# Shaping a minibinder for a muconolactone isomerase domain

The starting design is a helical minibinder of 63 residues, set against a largely helical patch on its target, a bacterial muconolactone isomerase domain-containing protein.

Target sequence: MKILALEVENPACAQTVNPELLREEALAVKQLMQAGWIREIYFHAEAHTAVIVMEAQDRSEAEAFLFGLPLVRSGAIRFDIIPLEPYDGFNRLL

Starting binder: SEEEAEELLERFADFVEERYGDAEFLREDNPENIARALAFFRVGLKAGFDYTFEEIYRHLKAQ

This is the structural model for those sequences.
């Protein structure tokens, strides 16, 4: 299923973020993209927080994959996880 | 394998009870916690993530 994951920063843990941790984060994202679990990644244009489009079996699998990200494991960020369904509003036209 | 993930879940349940005294965390009346914990073990086996039982417990309790 398709899953939308929205980054939420933890300001109390901002000091745990450093250049090496950010490099590890980028590498982990790259690995999850190469494996096909992260399909797209963006930054929110104003807030500069991550927006991730994922493919996973369910919410719990997405949660587990995202916990593999160094910034999540450190507590610097978390994700709001939004499972998606196909749009079926066109059925109103039948 | 699924058998490996289920064995890890059983060991994790024993760890949680022994270390934290939280025998109810992974019982049937908490099916969401069971599903979330099992997902971590399945993902750890698939993706090669080396999560500790301590990290998983702390994360699941914080949510």
């Amino acid at each position: 299923m398709k899953i939308l994951a929205l980054e939420v920063e933890n300001p109390a843990c901002a000091q745990t973020v450093n250049p090496e941790l950010l490099r590890e984060e980028a590498l982990a994202v790259k690995q999850l993209m190469q494996a096909g679990w992260i399909r797209e990644i963006y930054f929110h244009a104003e807030a500069h927080t991550a927006v991730i489009v994922m493919e996973a079996q369910d919410r719990s699998e997405a949660e587990a994959f995202l916990f593999g990200l160094p910034l999540v494991r450190s507590g610097a960020i978390r994700f709001d996880i939004i499972p998606l369904e196909p749009y079926d509003g066109f059925n109103r036209l039948l | 394998s699924e058998e490996e993930a289920e064995e890890l879940l059983e060991r994790f349940a024993d760890f949680v009870e022994e270390r934290y005294g939280d025998a109810e965390f992974l019982r049937e009346d908490n099916p969401e916690n069971i599903a979330r914990a099992l997902a971590f073990f399945r993902v750890g086996l698939k993706a090669g993530f080396d999560y500790t039982f301590e990290e998983i417990y702390r994360h699941l309790k914080a949510q």

All structures and binding outcomes here are computed, and none has been checked by experiment.

Along binder helix 2, A39 touches target S60, F40 lies across target E63, A64 and F67, V43 meets target E61, A64 and F65, and A47 rests on target W37. R36 and K46 form salt bridges with target E63 and E61, respectively.

In the following loop, F49 nestles against target L32, F65 and G68, while Y51 hydrogen-bonds to the backbone of target A64 and G68. From helix 3, E55 pairs with target R73 and H59 hydrogen-bonds to target E63, both also touching target F67.

Each round makes one or more swaps in the reference, the best design so far. Residues belong to the binder unless marked as the target's.

## Helix 3 and its neighbours

What does A62R do at the end of helix 3?

Prediction: Computed binding is essentially unchanged. Neither alanine nor the longer arginine makes lasting contact with the target, and the starting design remains the reference.

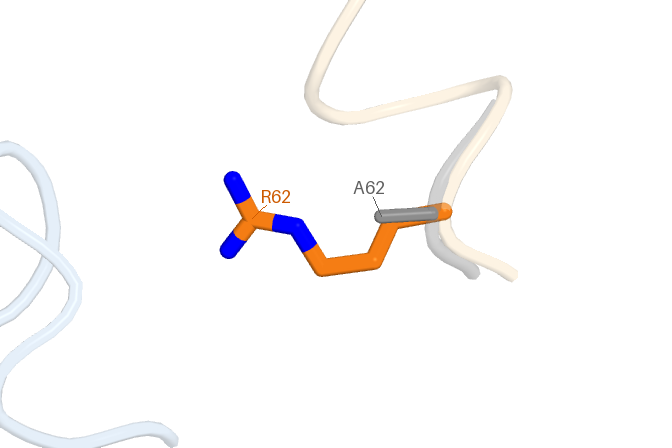
A62R is shown with the old side chain gray and the new one orange; target residues, blue in close-ups, are too distant to appear here. Dashes in these pictures mark polar contacts in a single prediction; the text counts only contacts that most of the models share.

What about D50L+E55R, in the loop and helix 3?

Prediction: Predicted binding is far weaker, and the binder has no reliable placement. D50 only grazed target R73, but E55 formed a salt bridge with it. Arginine at 55 may repel that partner, though either swap could contribute.

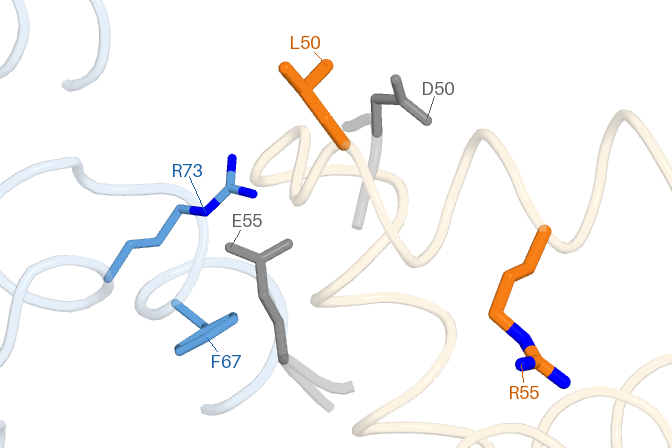
D50L+E55R is laid onto the earlier pose beside target F67 and R73.

How does F40Y+E55L fare, spanning helices 2 and 3?

Prediction: The pair is predicted to bind much worse, with no dependable model of the complex. Leucine cannot keep the salt bridge to target R73, and tyrosine adds a hydroxyl to a ring already lying against the target. Their effects cannot be separated.

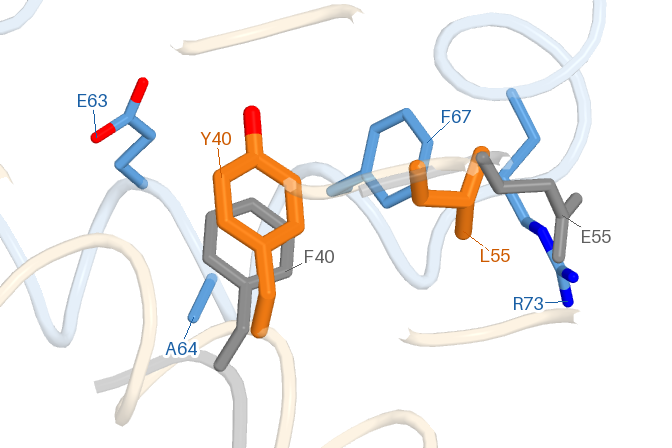
F40Y+E55L is overlaid on the earlier pose with target E63, A64, F67 and R73.

## The end of helix 2

What happens with A47M, just before the loop?

Prediction: Computed binding goes up, making this the reference. Alanine touched only target W37. Methionine also reaches target Q31, L32, A35 and F65, with a backbone hydrogen bond to target Q31, while K46 gains contact with target F65. The long, flexible side chain probably fills a mostly nonpolar hollow.

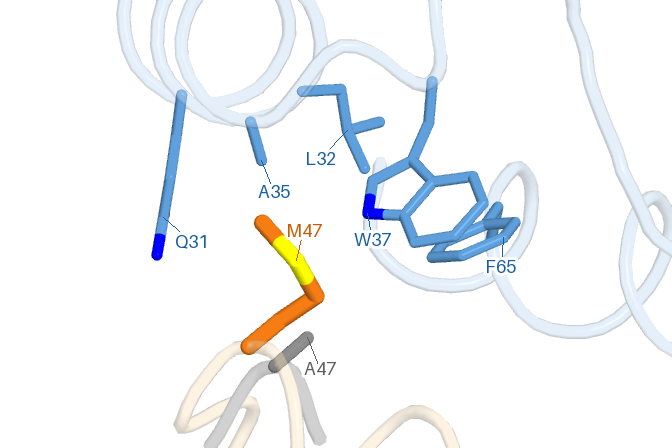
A47M appears among target Q31, L32, A35, W37 and F65.

How does M47L compare at the same spot?

Prediction: It is predicted to bind worse, so methionine stays. Leucine retains only target F65, K46 loses target W37 and F65, and F49 loses target L32. Being hydrophobic seems insufficient here without methionine's reach and unbranched shape.

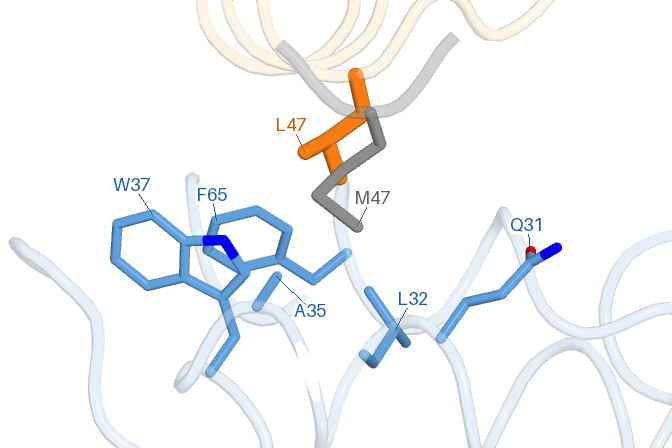
M47L is drawn with target Q31, L32, A35, W37 and F65.

And V43Y, one helical turn earlier?

Prediction: Predicted binding is weaker. Tyrosine keeps target A64 and F65 and adds target W37, but K46 loses its salt bridge and its contact with target F65, and M47 loses its hydrogen bond. The large ring may crowd its neighbours.

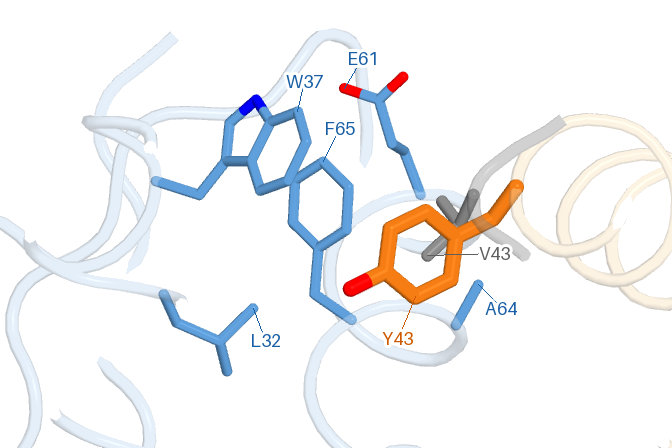
V43Y is shown near target L32, W37, E61, A64 and F65.

## The loop and its flanking helices

What comes of D50N in the loop?

Prediction: This swap is predicted to stabilize the complex and joins the reference. D50 had a backbone hydrogen bond with target R73; now N50 merely brushes that residue and F49 makes such a bond instead. That exchange does not clearly explain the gain.

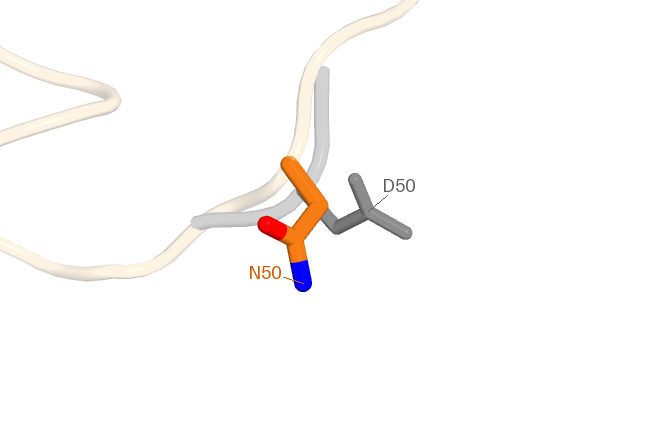
D50N is shown with no target residue near enough to draw.

Where does A39W+K46M, on helix 2, lead?

Prediction: Computed binding goes down sharply. Tryptophan extends the contact from target S60 to target Q57 and E61. Methionine preserves lysine's packing against target W37 and F65 but loses the salt bridge to target E61. The lost charge, the added bulk or both may be responsible.

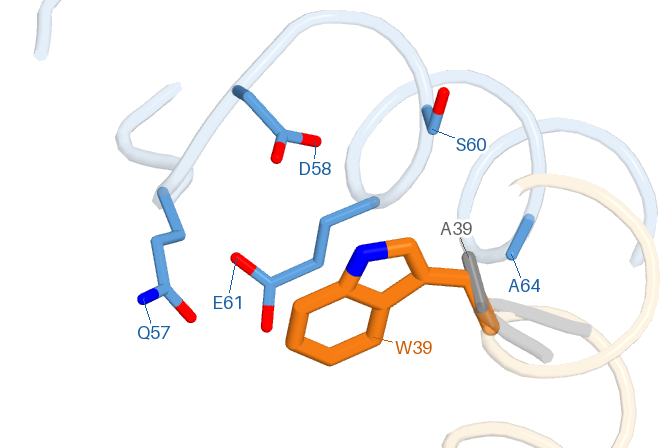
A39W is seen beside target Q57, D58, S60, E61 and A64.

What if position 46 changes alone, as K46Y?

Prediction: The variant is predicted to bind worse. The salt bridge disappears, tyrosine only skims target E61 and F65, and M47 slips off target Q31 and L32. F49 also loses its hydrogen bond. This site appears to suit a flexible chain with a positive tip.

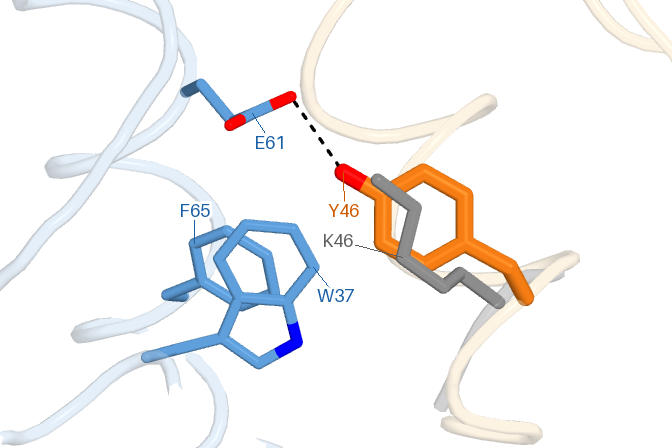
K46Y is pictured with target W37, E61 and F65.

What does E55D do in helix 3?

Prediction: Predicted binding is weaker, so glutamate stays. Aspartate still touches target F67 and pairs with target R73, whose backbone hydrogen bond moves from F49 to N50. The contacts offer little explanation, though the shorter side chain may strain the pairing.

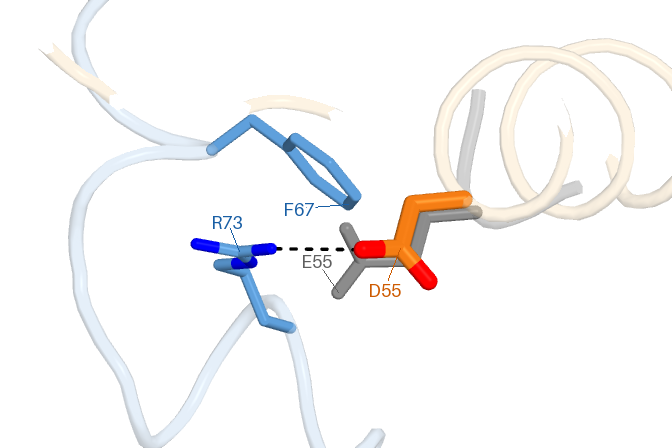
E55D is displayed next to target F67 and R73.

How about M47I+F49H, where helix 2 meets the loop?

Prediction: Together they are predicted to destabilize the complex greatly. Isoleucine makes only glancing contact with target W37 and F65, and histidine loses phenylalanine's hold on target L32, G68 and R73. K46's packing and Y51's bond to target A64 also go. Branching at 47 and polarity at 49 could both disturb this nonpolar patch.

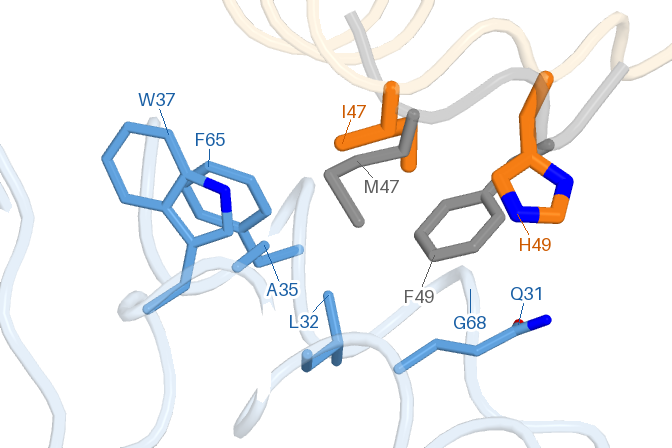
M47I+F49H appears with target Q31, L32, A35, W37, F65 and G68.

What follows from K46R+Y51F, in helix 2 and the loop?

Prediction: Predicted binding is stronger, and both swaps enter the reference. Arginine keeps target W37 and the salt bridge to target E61, though not target F65. Phenylalanine gives up tyrosine's hydrogen bonds but still lies against target F67, G68 and R73. No new contact explains the gain, and neither swap can be credited alone.

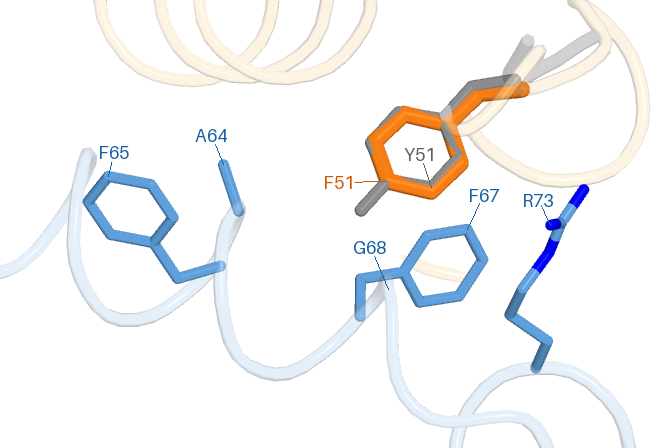
Y51F is shown against target A64, F65, F67, G68 and R73.

What is the effect of R46E+M47L on helix 2?

Prediction: Computed binding drops steeply, leaving no trustworthy pose. Glutamate puts a negative charge where arginine paired with target E61, which suggests repulsion. Leucine at 47 was already unfavorable alone and may add to the loss.

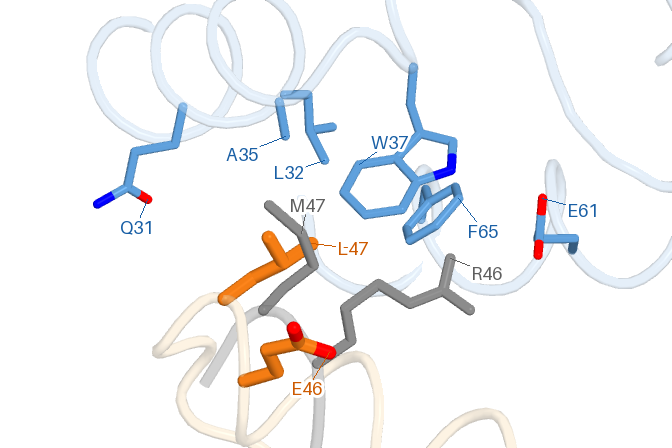
R46E+M47L is drawn beside target Q31, L32, A35, W37, E61 and F65.

And M47G by itself?

Prediction: It is predicted to bind far worse. With no side chain, glycine gives up the contacts with target Q31, L32, A35 and F65, and F49 loses its hydrogen bond. The hollow is presumably left empty, and glycine may also loosen the helix.

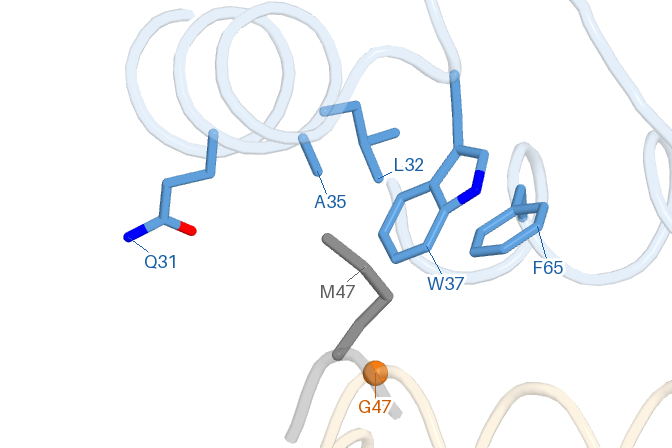
M47G is seen with target Q31, L32, A35, W37 and F65.

## Helix 1 and the edge of the interface

What does V16I change in helix 1?

Prediction: Predicted binding holds about level, and the swap is not kept. Neither side chain steadily engages the target, so the extra carbon probably matters little.

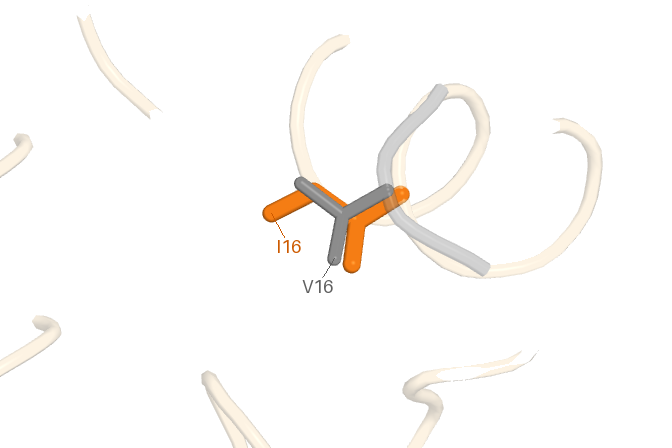
V16I is shown without target residues, none being close enough.

What happens when N50D restores the loop's original residue?

Prediction: Computed binding is about the same, and the reference keeps N50. D50 takes back the backbone hydrogen bond with target R73 from F49, and M47 gains contact with target W37. Asparagine's earlier advantage may depend on its neighbours, and F49's bond seems dispensable.

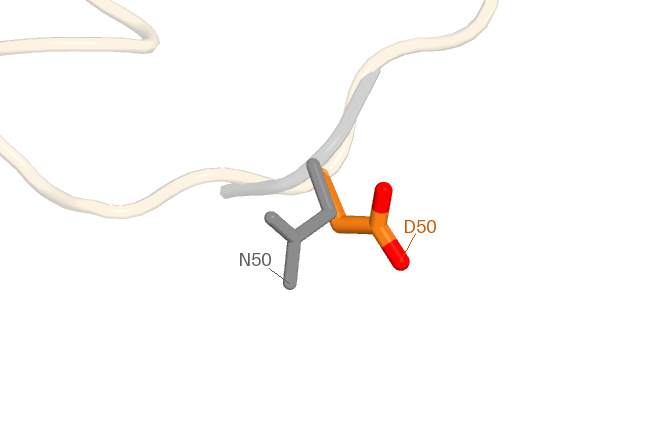
N50D appears with no target residue within drawing range.

## Around target F67

How does E55Y+H59R play out on helix 3?

Prediction: Predicted binding is much weaker, and the binder's position becomes uncertain. Both original residues touched target F67, with E55 pairing with target R73 and H59 bonding to target E63. Tyrosine lacks the negative charge, and either larger replacement may fit poorly.

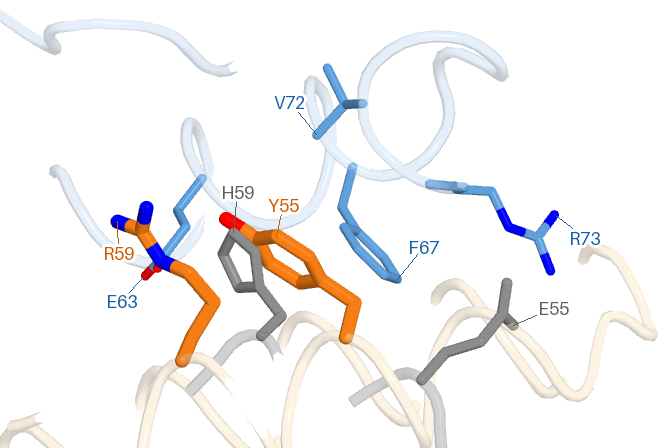
E55Y+H59R is laid onto the earlier pose near target E63, F67, V72 and R73.

What about F40I, within helix 2?

Prediction: This swap is predicted to destabilize the complex severely, and no convincing arrangement emerges. Phenylalanine spanned target E63, A64 and F67, a surface that shorter, branched isoleucine probably cannot cover as a flat ring does.

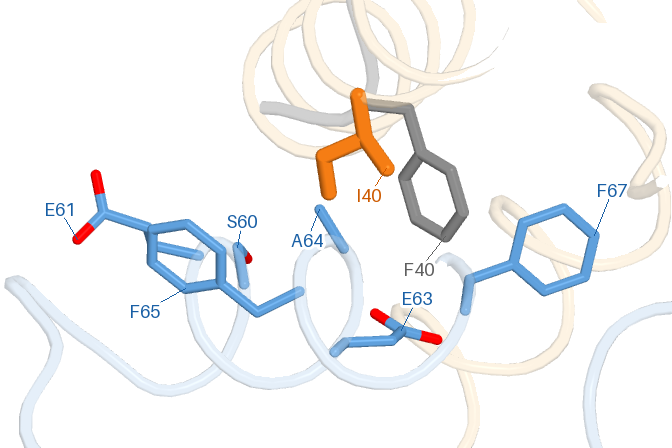
F40I is pictured with target S60, E61, E63, A64, F65 and F67.

What does F51R do in the loop?

Prediction: Computed binding goes far down. Arginine still touches target F67 and R73, but loses target G68 and brings positive charge close to target R73. M47 and F49 lose their hydrogen bonds, and F49 leaves target L32. Repulsion plausibly unsettles the whole loop.

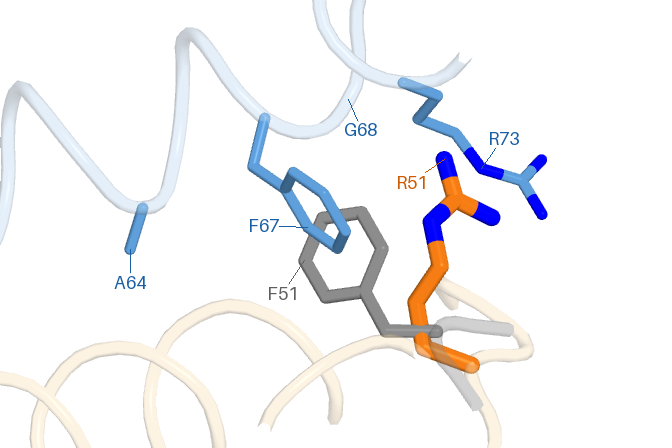
F51R is shown beside target A64, F67, G68 and R73.

## The whole interface

The best design carries K46R+A47M+D50N+Y51F. It is predicted to bind far better than the start, with a confidently modelled interface.

Final binder: SEEEAEELLERFADFVEERYGDAEFLREDNPENIARALAFFRVGLRMGFNFTFEEIYRHLKAQ

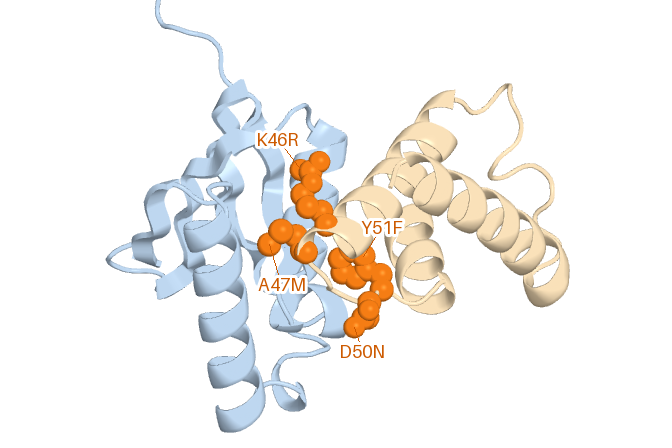
The final complex shows the target in pale blue, the binder in pale orange and the side chains that differ from the start as orange spheres.

What does this target want from a binder? The predictions favor a nonpolar centre: phenylalanine at 40 and 51 against target F67, compact valine at 43, and long, unbranched methionine at 47 reaching toward target Q31, L32, A35 and F65. F49 belongs to this centre too, although it was never swapped alone.

Around it, they favor complementary polar groups: arginine or lysine at 46 for target E61, and glutamate rather than aspartate at 55 for target R73. R36 and H59 remain paired with target E63, though no round isolates their contributions, and the preference for asparagine at 50 is inconsistent.

The predictions argue against short or branched residues at 47, tyrosine at 43 or 46, losing the ring at 40, and placing like charges beside target E61 or R73.